# Side-chain replacements in a minibinder for a thioredoxin domain-containing protein

The target was a thioredoxin domain-containing protein from Burkholderiales.

Target sequence: MPHMQSLTLDSTTRDAVAAAVHGDGWTVACLCAAWCGTCATYRATFDELALRHPDKQFVWIDIEDQADLVGDLDVDNFPTLLLQRGDTVAFFGTMVPDGGVADRLIQAQAEQGDDELARLAQSSAERRDWQEECNLRVLLGAPD

Starting binder sequence: PSEERIEELIEEAGQELADYMEEQGVPEEQKEMLYGIFLNNAQAFADVFGDDEEELQELLQRVVDSAKQMAQ

Structure prediction before any mutation:
């Protein structure tokens, strides 16, 4: 089977994204908006990162166009990355638009064991809030 | 490295960014935004790379350099 490709979240891909986030692997989402010039440039970087991480599902989300699917996420700036494995949101935040920075964060989170990810997810009020407010399992619901 | 040392590395990198933005005359609103992005990225790396001071320092510098480019 060839490498996984990034998905753009919309009504036609929603079930595939929900299935991926309910699976055993990592989901790497980039939250952006169409009016954001940095996002347009970053899309190519994001798609290249997906090729480097074929075991992970990369998802591009225009949070304005897809508000019906993900609701009104509290995103201050773009690009914002969301890293999720299972029911744990390991990271949610605006990233400098440097592919190397994102790549290193993704690698580091993927090296953590499930117990450590769960411990970190409960380690601050902010991280606990991510689990309820930024969790793709919650936002998208079950796959159909 | 100790938690205190990690905080020193973050503060030193953040001061470099703050000094650069002041020297360039970056508007206050943009300075607040960029410094916030820096802190968020720095803390994420500290949480994962806190045991490797050299790698943490390299990543912090990469974040600072990218933030400086955003300020231009």
């Amino acid at each position: 089977m060839p490498h996984m490709q990034s998905l753009t979240l919309d009504s036609t891909t929603r079930d595939a994204v929900a299935a991926a986030v309910h699976g055993d692997g990592w989901t790497v989402a980039c939250l952006c908006a169409a009016w954001c010039g940095t996002c347009a440039t970053y899309r190519a970087t994001f798609d290249e990162l997906a090729l480097r991480h074929p075991d992970k599902q990369f998802v591009w989300i225009d949070i304005e166009d897809q508000a019906d699917l993900v609701g009104d996420l509290d995103v201050d700036n773009f690009p914002t990355l969301l890293l999720q494995r299972g029911d744990t949101v390991a990271f949610f935040g605006t990233m400098v638009p440097d592919g190397g920075v994102a790549d290193r964060l993704i690698q580091a989170q993927a090296e953590q064991g499930d117990d450590e990810l769960a411990r970190l997810a409960q380690s601050s009020a902010e991280r606990r809030d991510w689990q309820e407010e930024c969790n793709l399992r919650v936002l998208l619901g079950a796959p159909d | 490295p100790s938690e205190e040392r990690i905080e020193e590395l973050i503060e030193e990198a953040g001061q470099e960014l703050a000094d650069y933005m002041e020297e360039q005359g970056v508007p206050e609103e943009q300075k607040e935004m960029l410094y916030g992005i820096f802190l968020n990225n720095a803390q994420a790396f500290a949480d994962v790379f806190g045991d490797d001071e050299e790698e943490l320092q390299e990543l912090l510098q990469r974040v600072v350099d990218s933030a400086k480019q955003m300020a231009q």

Every structure and outcome here is a computed prediction of the interface, untested by experiment.

## Mutant 1: position 59

The first mutant had valine in place of the binder's Leu59, a third-helix residue that rested against the target's Arg104. It scored above the starting design and became the template, the best design so far and the base for further replacements. Val59 still touched Arg104, and the binder's Arg62 now met the target's Gly100. The shorter side chain may have let its neighbours settle differently.

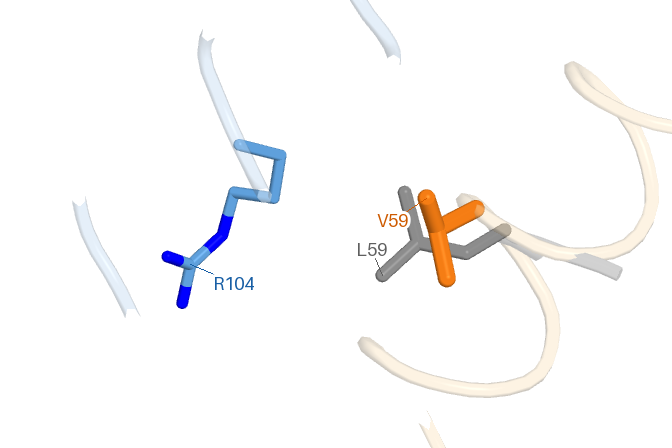
Valine in place of Leu59 beside target Arg104, with the old side chain in gray, the new one in orange and the target in blue. Each close-up shows one of several predicted models, with close polar atoms joined by dashes; the text follows the consensus of the predictions, so the two can differ.

## Mutant 2: positions 41 and 50

Leucine went in place of Asn41, and proline in place of Gly50. In the second helix, Asn41 had touched the target's Met95 and hydrogen-bonded to the backbone of Thr94 and Val96; the loop residue Gly50 had no lasting target contact.

The pair scored above the template, and both were kept. Leu41 nestled against the target's Phe91, Met95 and Val96, while the binder's Asn40 gained a hydrogen bond to the backbone of target Phe92. This greasy patch probably suited leucine, though Pro50, still off the interface, could have helped by stiffening its loop.

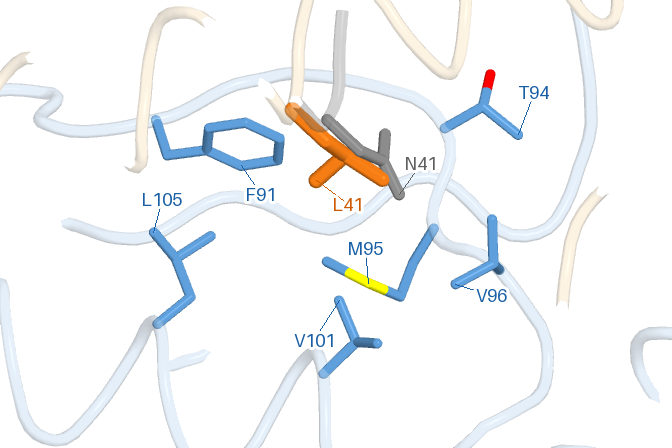
Leucine in place of Asn41, with target Phe91, Thr94, Met95 and Val96.

## Mutant 3: positions 45 and 47

This mutant carried asparagine in place of Phe45 and leucine in place of Asp47. Phe45 had lain against Val101, Arg104 and Leu105 on a target helix, while Asp47 touched the target's Leu120 and formed a salt bridge with Arg127.

It scored far below the template. Of those helix residues, Asn45 kept only Leu105, hydrogen-bonding to its backbone, and Leu47 merely grazed the target's Gln112 and Leu120. Stripping an aromatic ring from a hydrophobic surface seemed the likelier cause, although neither replacement was tested alone.

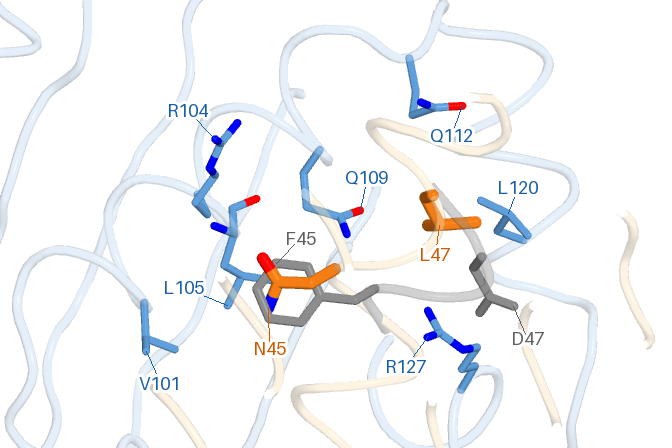
Asparagine in place of Phe45 and leucine in place of Asp47, with target Val101, Arg104, Leu105, Leu120 and Arg127.

## Mutant 4: position 40

Next came tryptophan in place of Asn40, which had been bonded to the backbone of the target's Phe92. The result scored below the template. Trp40 spread over the target's Phe91, Gly93, Glu126 and Trp130, but the hydrogen bond vanished, as did one between binder Ser66 and the backbone of target Asp98. The bulky ring may have nudged the binder out of position.

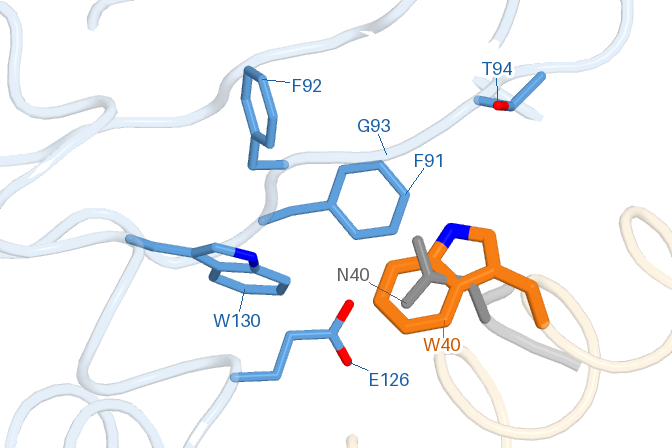
Tryptophan in place of Asn40, with target Phe91, Phe92, Gly93, Glu126 and Trp130.

## Mutant 5: positions 41 and 67

Tyrosine in place of Leu41 was paired with methionine in place of Ala67. Leu41 had covered the target's Phe91, Met95 and Val96, whereas Ala67 hardly reached Val96.

The mutant scored about level with the template, which stayed as it was. Tyr41 contacted the target's Phe91, Val96, Val101 and Leu105 and bonded to the Thr94 backbone, and Met67 leaned on Val96. Binder Val59, however, left target Arg104, so gains and losses may have cancelled.

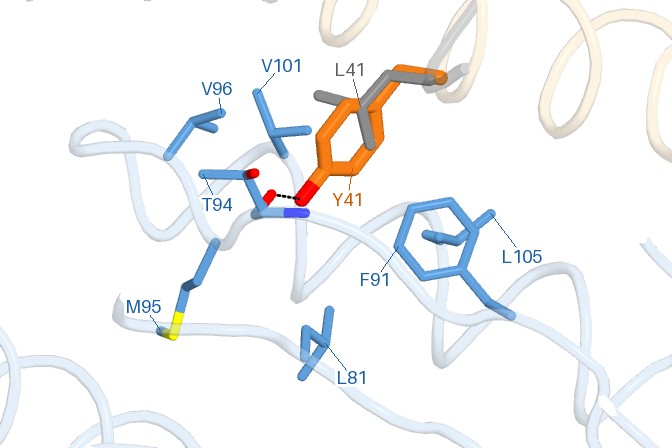
Tyrosine in place of Leu41, with target Phe91, Thr94, Val96, Val101 and Leu105.

## Mutant 6: positions 41 and 62

Here glutamine stood in place of Leu41, on the target's Phe91 patch, and tryptophan in place of Arg62, which had touched the target's Gly100 and formed a salt bridge with Asp98.

Together they scored far below the template. Gln41 bonded to the target's Thr94 backbone but lost Phe91, and Trp62 lay along Gly100, Val101 and Arg104 with no charge to offer Asp98. Burying a polar amide was plausibly costly, though the bulky tryptophan could have shared the blame.

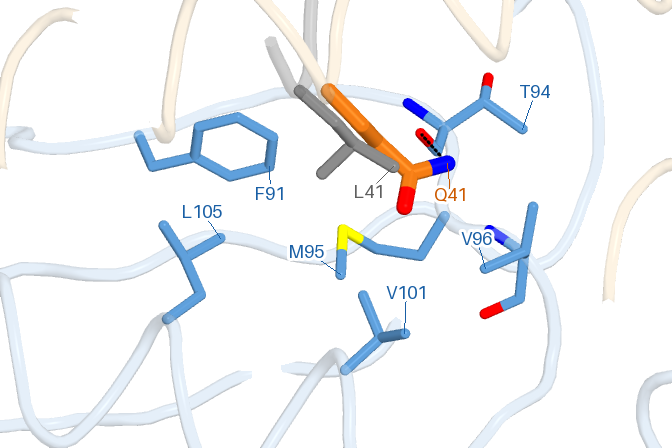
Glutamine in place of Leu41, with target Phe91, Thr94, Met95 and Val96.

## Mutant 7: positions 40 and 48

The replacements were glutamine in place of Asn40, the partner of the target's Phe92 backbone, and glutamate in place of Val48, which had sat against the target's Ala108 and Gln112.

This combination scored below the template. Gln40 preserved the backbone bond and Glu48 added hydrogen bonds to the target's Gln109 and Gln112, but contacts with its Leu120 and Gly100 were lost. The new bonds may not have repaid the cost of drawing a charge out of water, or the longer glutamine may have fitted poorly.

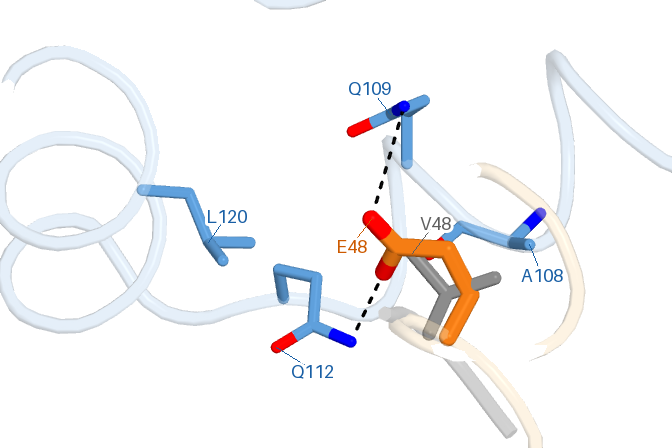
Glutamate in place of Val48, with target Ala108, Gln109 and Gln112.

## Mutant 8: positions 48 and 62

Threonine went in place of Val48, next to the target's Ala108 and Gln112, and lysine in place of Arg62, the salt-bridge partner of target Asp98.

The score was essentially unchanged, and neither was kept. Thr48, similar to valine in shape, held the same contacts, while Lys62 only brushed the target's Asp98 and Val101. That suggested the salt bridge was dispensable, unless a new contact between binder Asn40 and target Phe91 compensated.

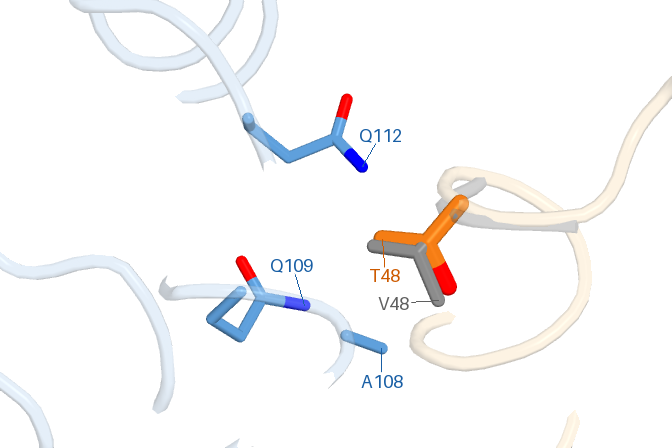
Threonine in place of Val48, with target Ala108, Gln109 and Gln112.

## Mutant 9: positions 47 and 59

This mutant combined asparagine in place of Asp47 with methionine in place of Val59. Asp47 had engaged the target's Leu120 and Arg127, and Val59 its Arg104.

It scored above the template and took over that role. Asn47 stayed on Leu120 without the salt bridge to Arg127, and Met59 reached the target's Val101 as well as Arg104. Binder Asn40 and Val48 picked up target Phe91 and Gln109, respectively. Methionine's flexible reach may have improved the packing, but its effect could not be separated from asparagine's.

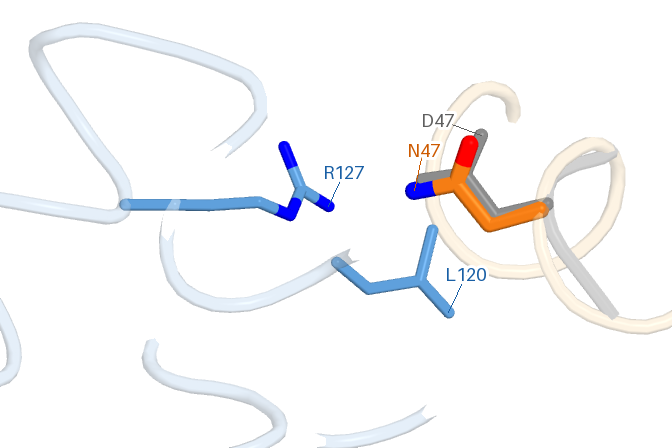
Asparagine in place of Asp47, with target Leu120 and Arg127.

## Mutant 10: position 43

Glutamate was tried in place of Gln43, a second-helix residue that had scarcely met the target's Arg127. It scored on a par with the new template and was set aside. Glu43 formed a salt bridge with Arg127 but also came near the target's negatively charged Glu126, so repulsion probably offset attraction.

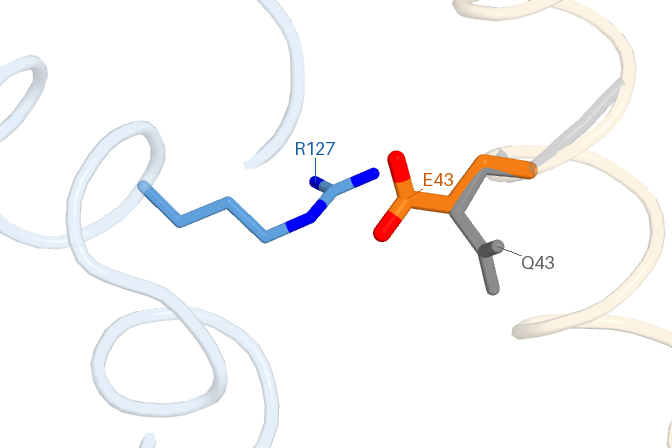
Glutamate in place of Gln43, with target Arg127.

## Mutant 11: position 40

Arginine went in place of Asn40, which had touched the target's Phe91 and bonded to the Phe92 backbone. The score hardly moved, and the template stood. Arg40 retained both interactions and added a salt bridge to the target's Glu126. Any benefit may have been spent on holding a long, flexible side chain still.

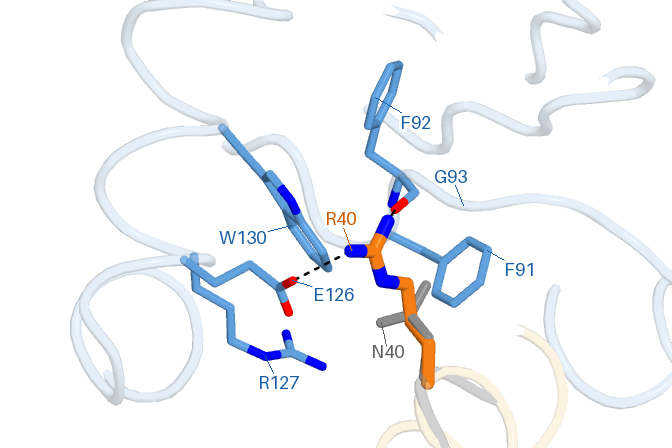
Arginine in place of Asn40, with target Phe91, Phe92 and Glu126.

## Mutant 12: positions 40 and 41

Glutamine in place of Asn40 returned, now with methionine in place of Leu41. Asn40 had engaged the target's Phe91 and Phe92, and Leu41 its Phe91, Met95, Val96 and Val101.

The mutant scored below the template. Gln40 kept just the backbone bond, and Met41 touched only Phe91. Thinner coverage of the hydrophobic patch was a likely cause, but Gln40 had also featured in mutant 7 and may have contributed.

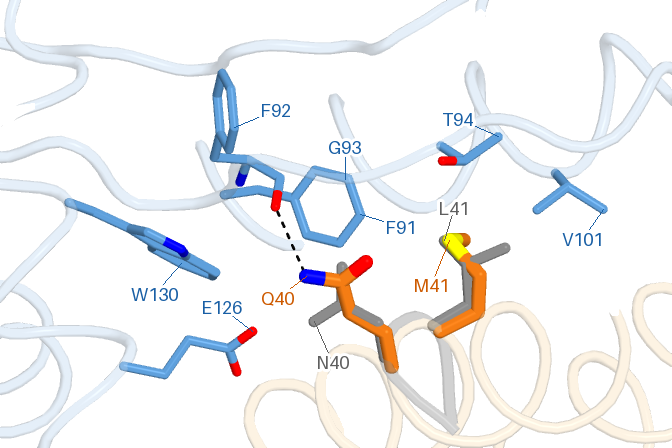
Methionine in place of Leu41 and glutamine in place of Asn40, with target Phe91, Phe92 and Val101.

## Mutant 13: positions 37 and 55

Threonine stood in place of Ile37, which had rested on the target's Thr94, and glutamine in place of Glu55, which had formed a salt bridge with its Arg104. The pair scored roughly even with the template and was not retained. Thr37 still met Thr94 and Gln55 hydrogen-bonded to Arg104, so each apparently did much the same job as its predecessor.

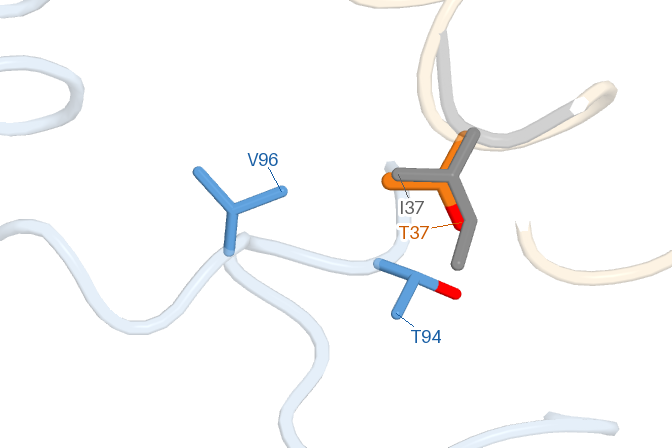
Threonine in place of Ile37, with target Thr94 and Val96.

## Mutant 14: position 49

Leucine was put in place of Phe49, a loop residue lying against the target's Arg104 and Ala108. No clear change in score followed, and phenylalanine stayed. Leu49 only skimmed those residues, while binder Glu55 pressed against Arg104. The ring's contacts therefore seemed to contribute little.

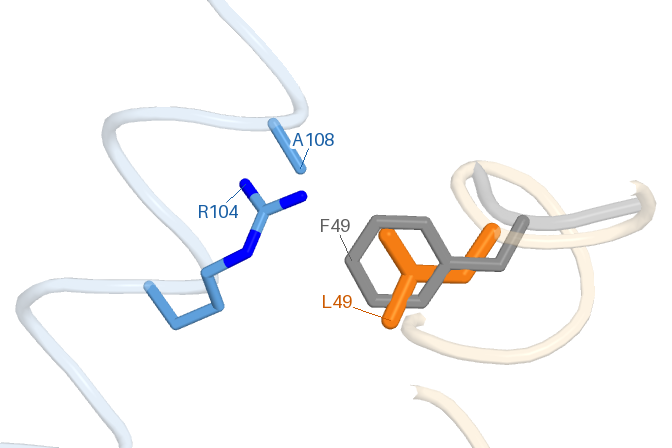
Leucine in place of Phe49, with target Arg104 and Ala108.

## Mutant 15: positions 49 and 55

Leucine in place of Phe49 was then joined by aspartate in place of Glu55; both old residues had contacted the target's Arg104, and Phe49 also its Ala108. This mutant scored about the same as the template and was not adopted. Leu49 again made only glancing contact, and Asp55 maintained the salt bridge, perhaps because the flexible arginine could accommodate a shorter partner.

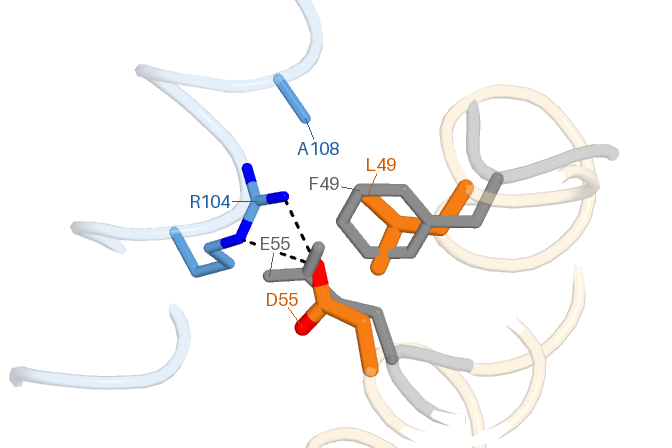
Leucine in place of Phe49 and aspartate in place of Glu55, with target Arg104 and Ala108.

## Mutant 16: positions 41 and 62

Aspartate went in place of Leu41, amid the target's Phe91, Met95, Val96 and Val101, and lysine in place of Arg62, beside its Asp98 and Gly100.

The score fell far below the template's. Asp41 touched Met95 and bonded to the Val96 backbone but lost Phe91 and Val101, and Lys62 made almost no contact. Hydrogen bonds to the target's Phe92 and Asp98 backbones also disappeared. Since Lys62 had been tolerated in mutant 8, a charge in the hydrophobic patch was the likelier culprit.

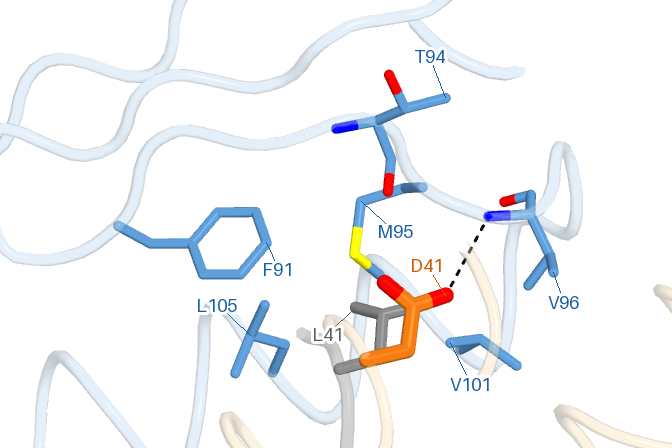
Aspartate in place of Leu41, with target Phe91, Met95, Val96 and Val101.

## The overall best and what this target wants

Mutant 9 was the best design, carrying Leu41, Asn47, Pro50 and Met59. It scored far above the start, and its interface was predicted with confidence.

Final binder sequence: PSEERIEELIEEAGQELADYMEEQGVPEEQKEMLYGIFLNLAQAFANVFPDDEEELQEMLQRVVDSAKQMAQ

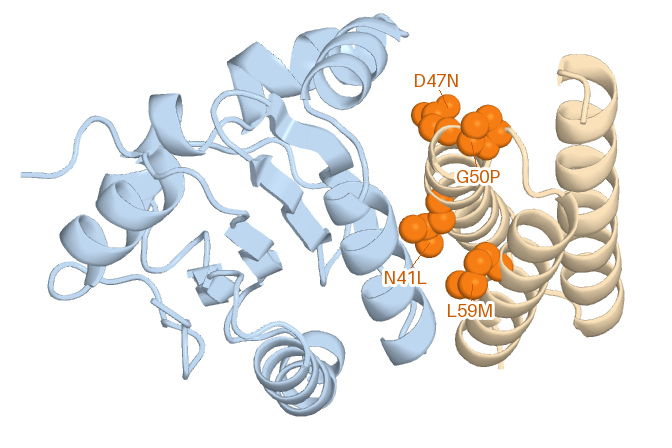
The final complex, with the target in pale blue, the binder in pale orange and side chains that differ from the start as orange spheres.

The predictions favored a hydrophobic centre on the binder's second helix: leucine at 41 against the target's Phe91, Met95, Val96 and Val101, and phenylalanine at 45 against its Val101, Arg104 and Leu105. Tyrosine at 41 appeared tolerable. The third helix extended this surface, with binder Met59 and Val63 on target Val101 and binder Met70 on target Val96 and Pro97.

Around that centre, the predictions favored asparagine or arginine at binder position 40, bonded to the target's Phe92 backbone, and a compact, uncharged valine or threonine at 48. Binder positions 37, 43, 49 and 55 accepted the replacements tried, and adding or removing peripheral salt bridges was a poor guide to predicted binding.

The main thing to avoid was an amide or acid in the hydrophobic centre: every large drop involved one at binder position 41 or 45, though always alongside a second replacement. The predictions also disfavored tryptophan at 40, and the combinations containing glutamine at 40 with either methionine at 41 or glutamate at 48.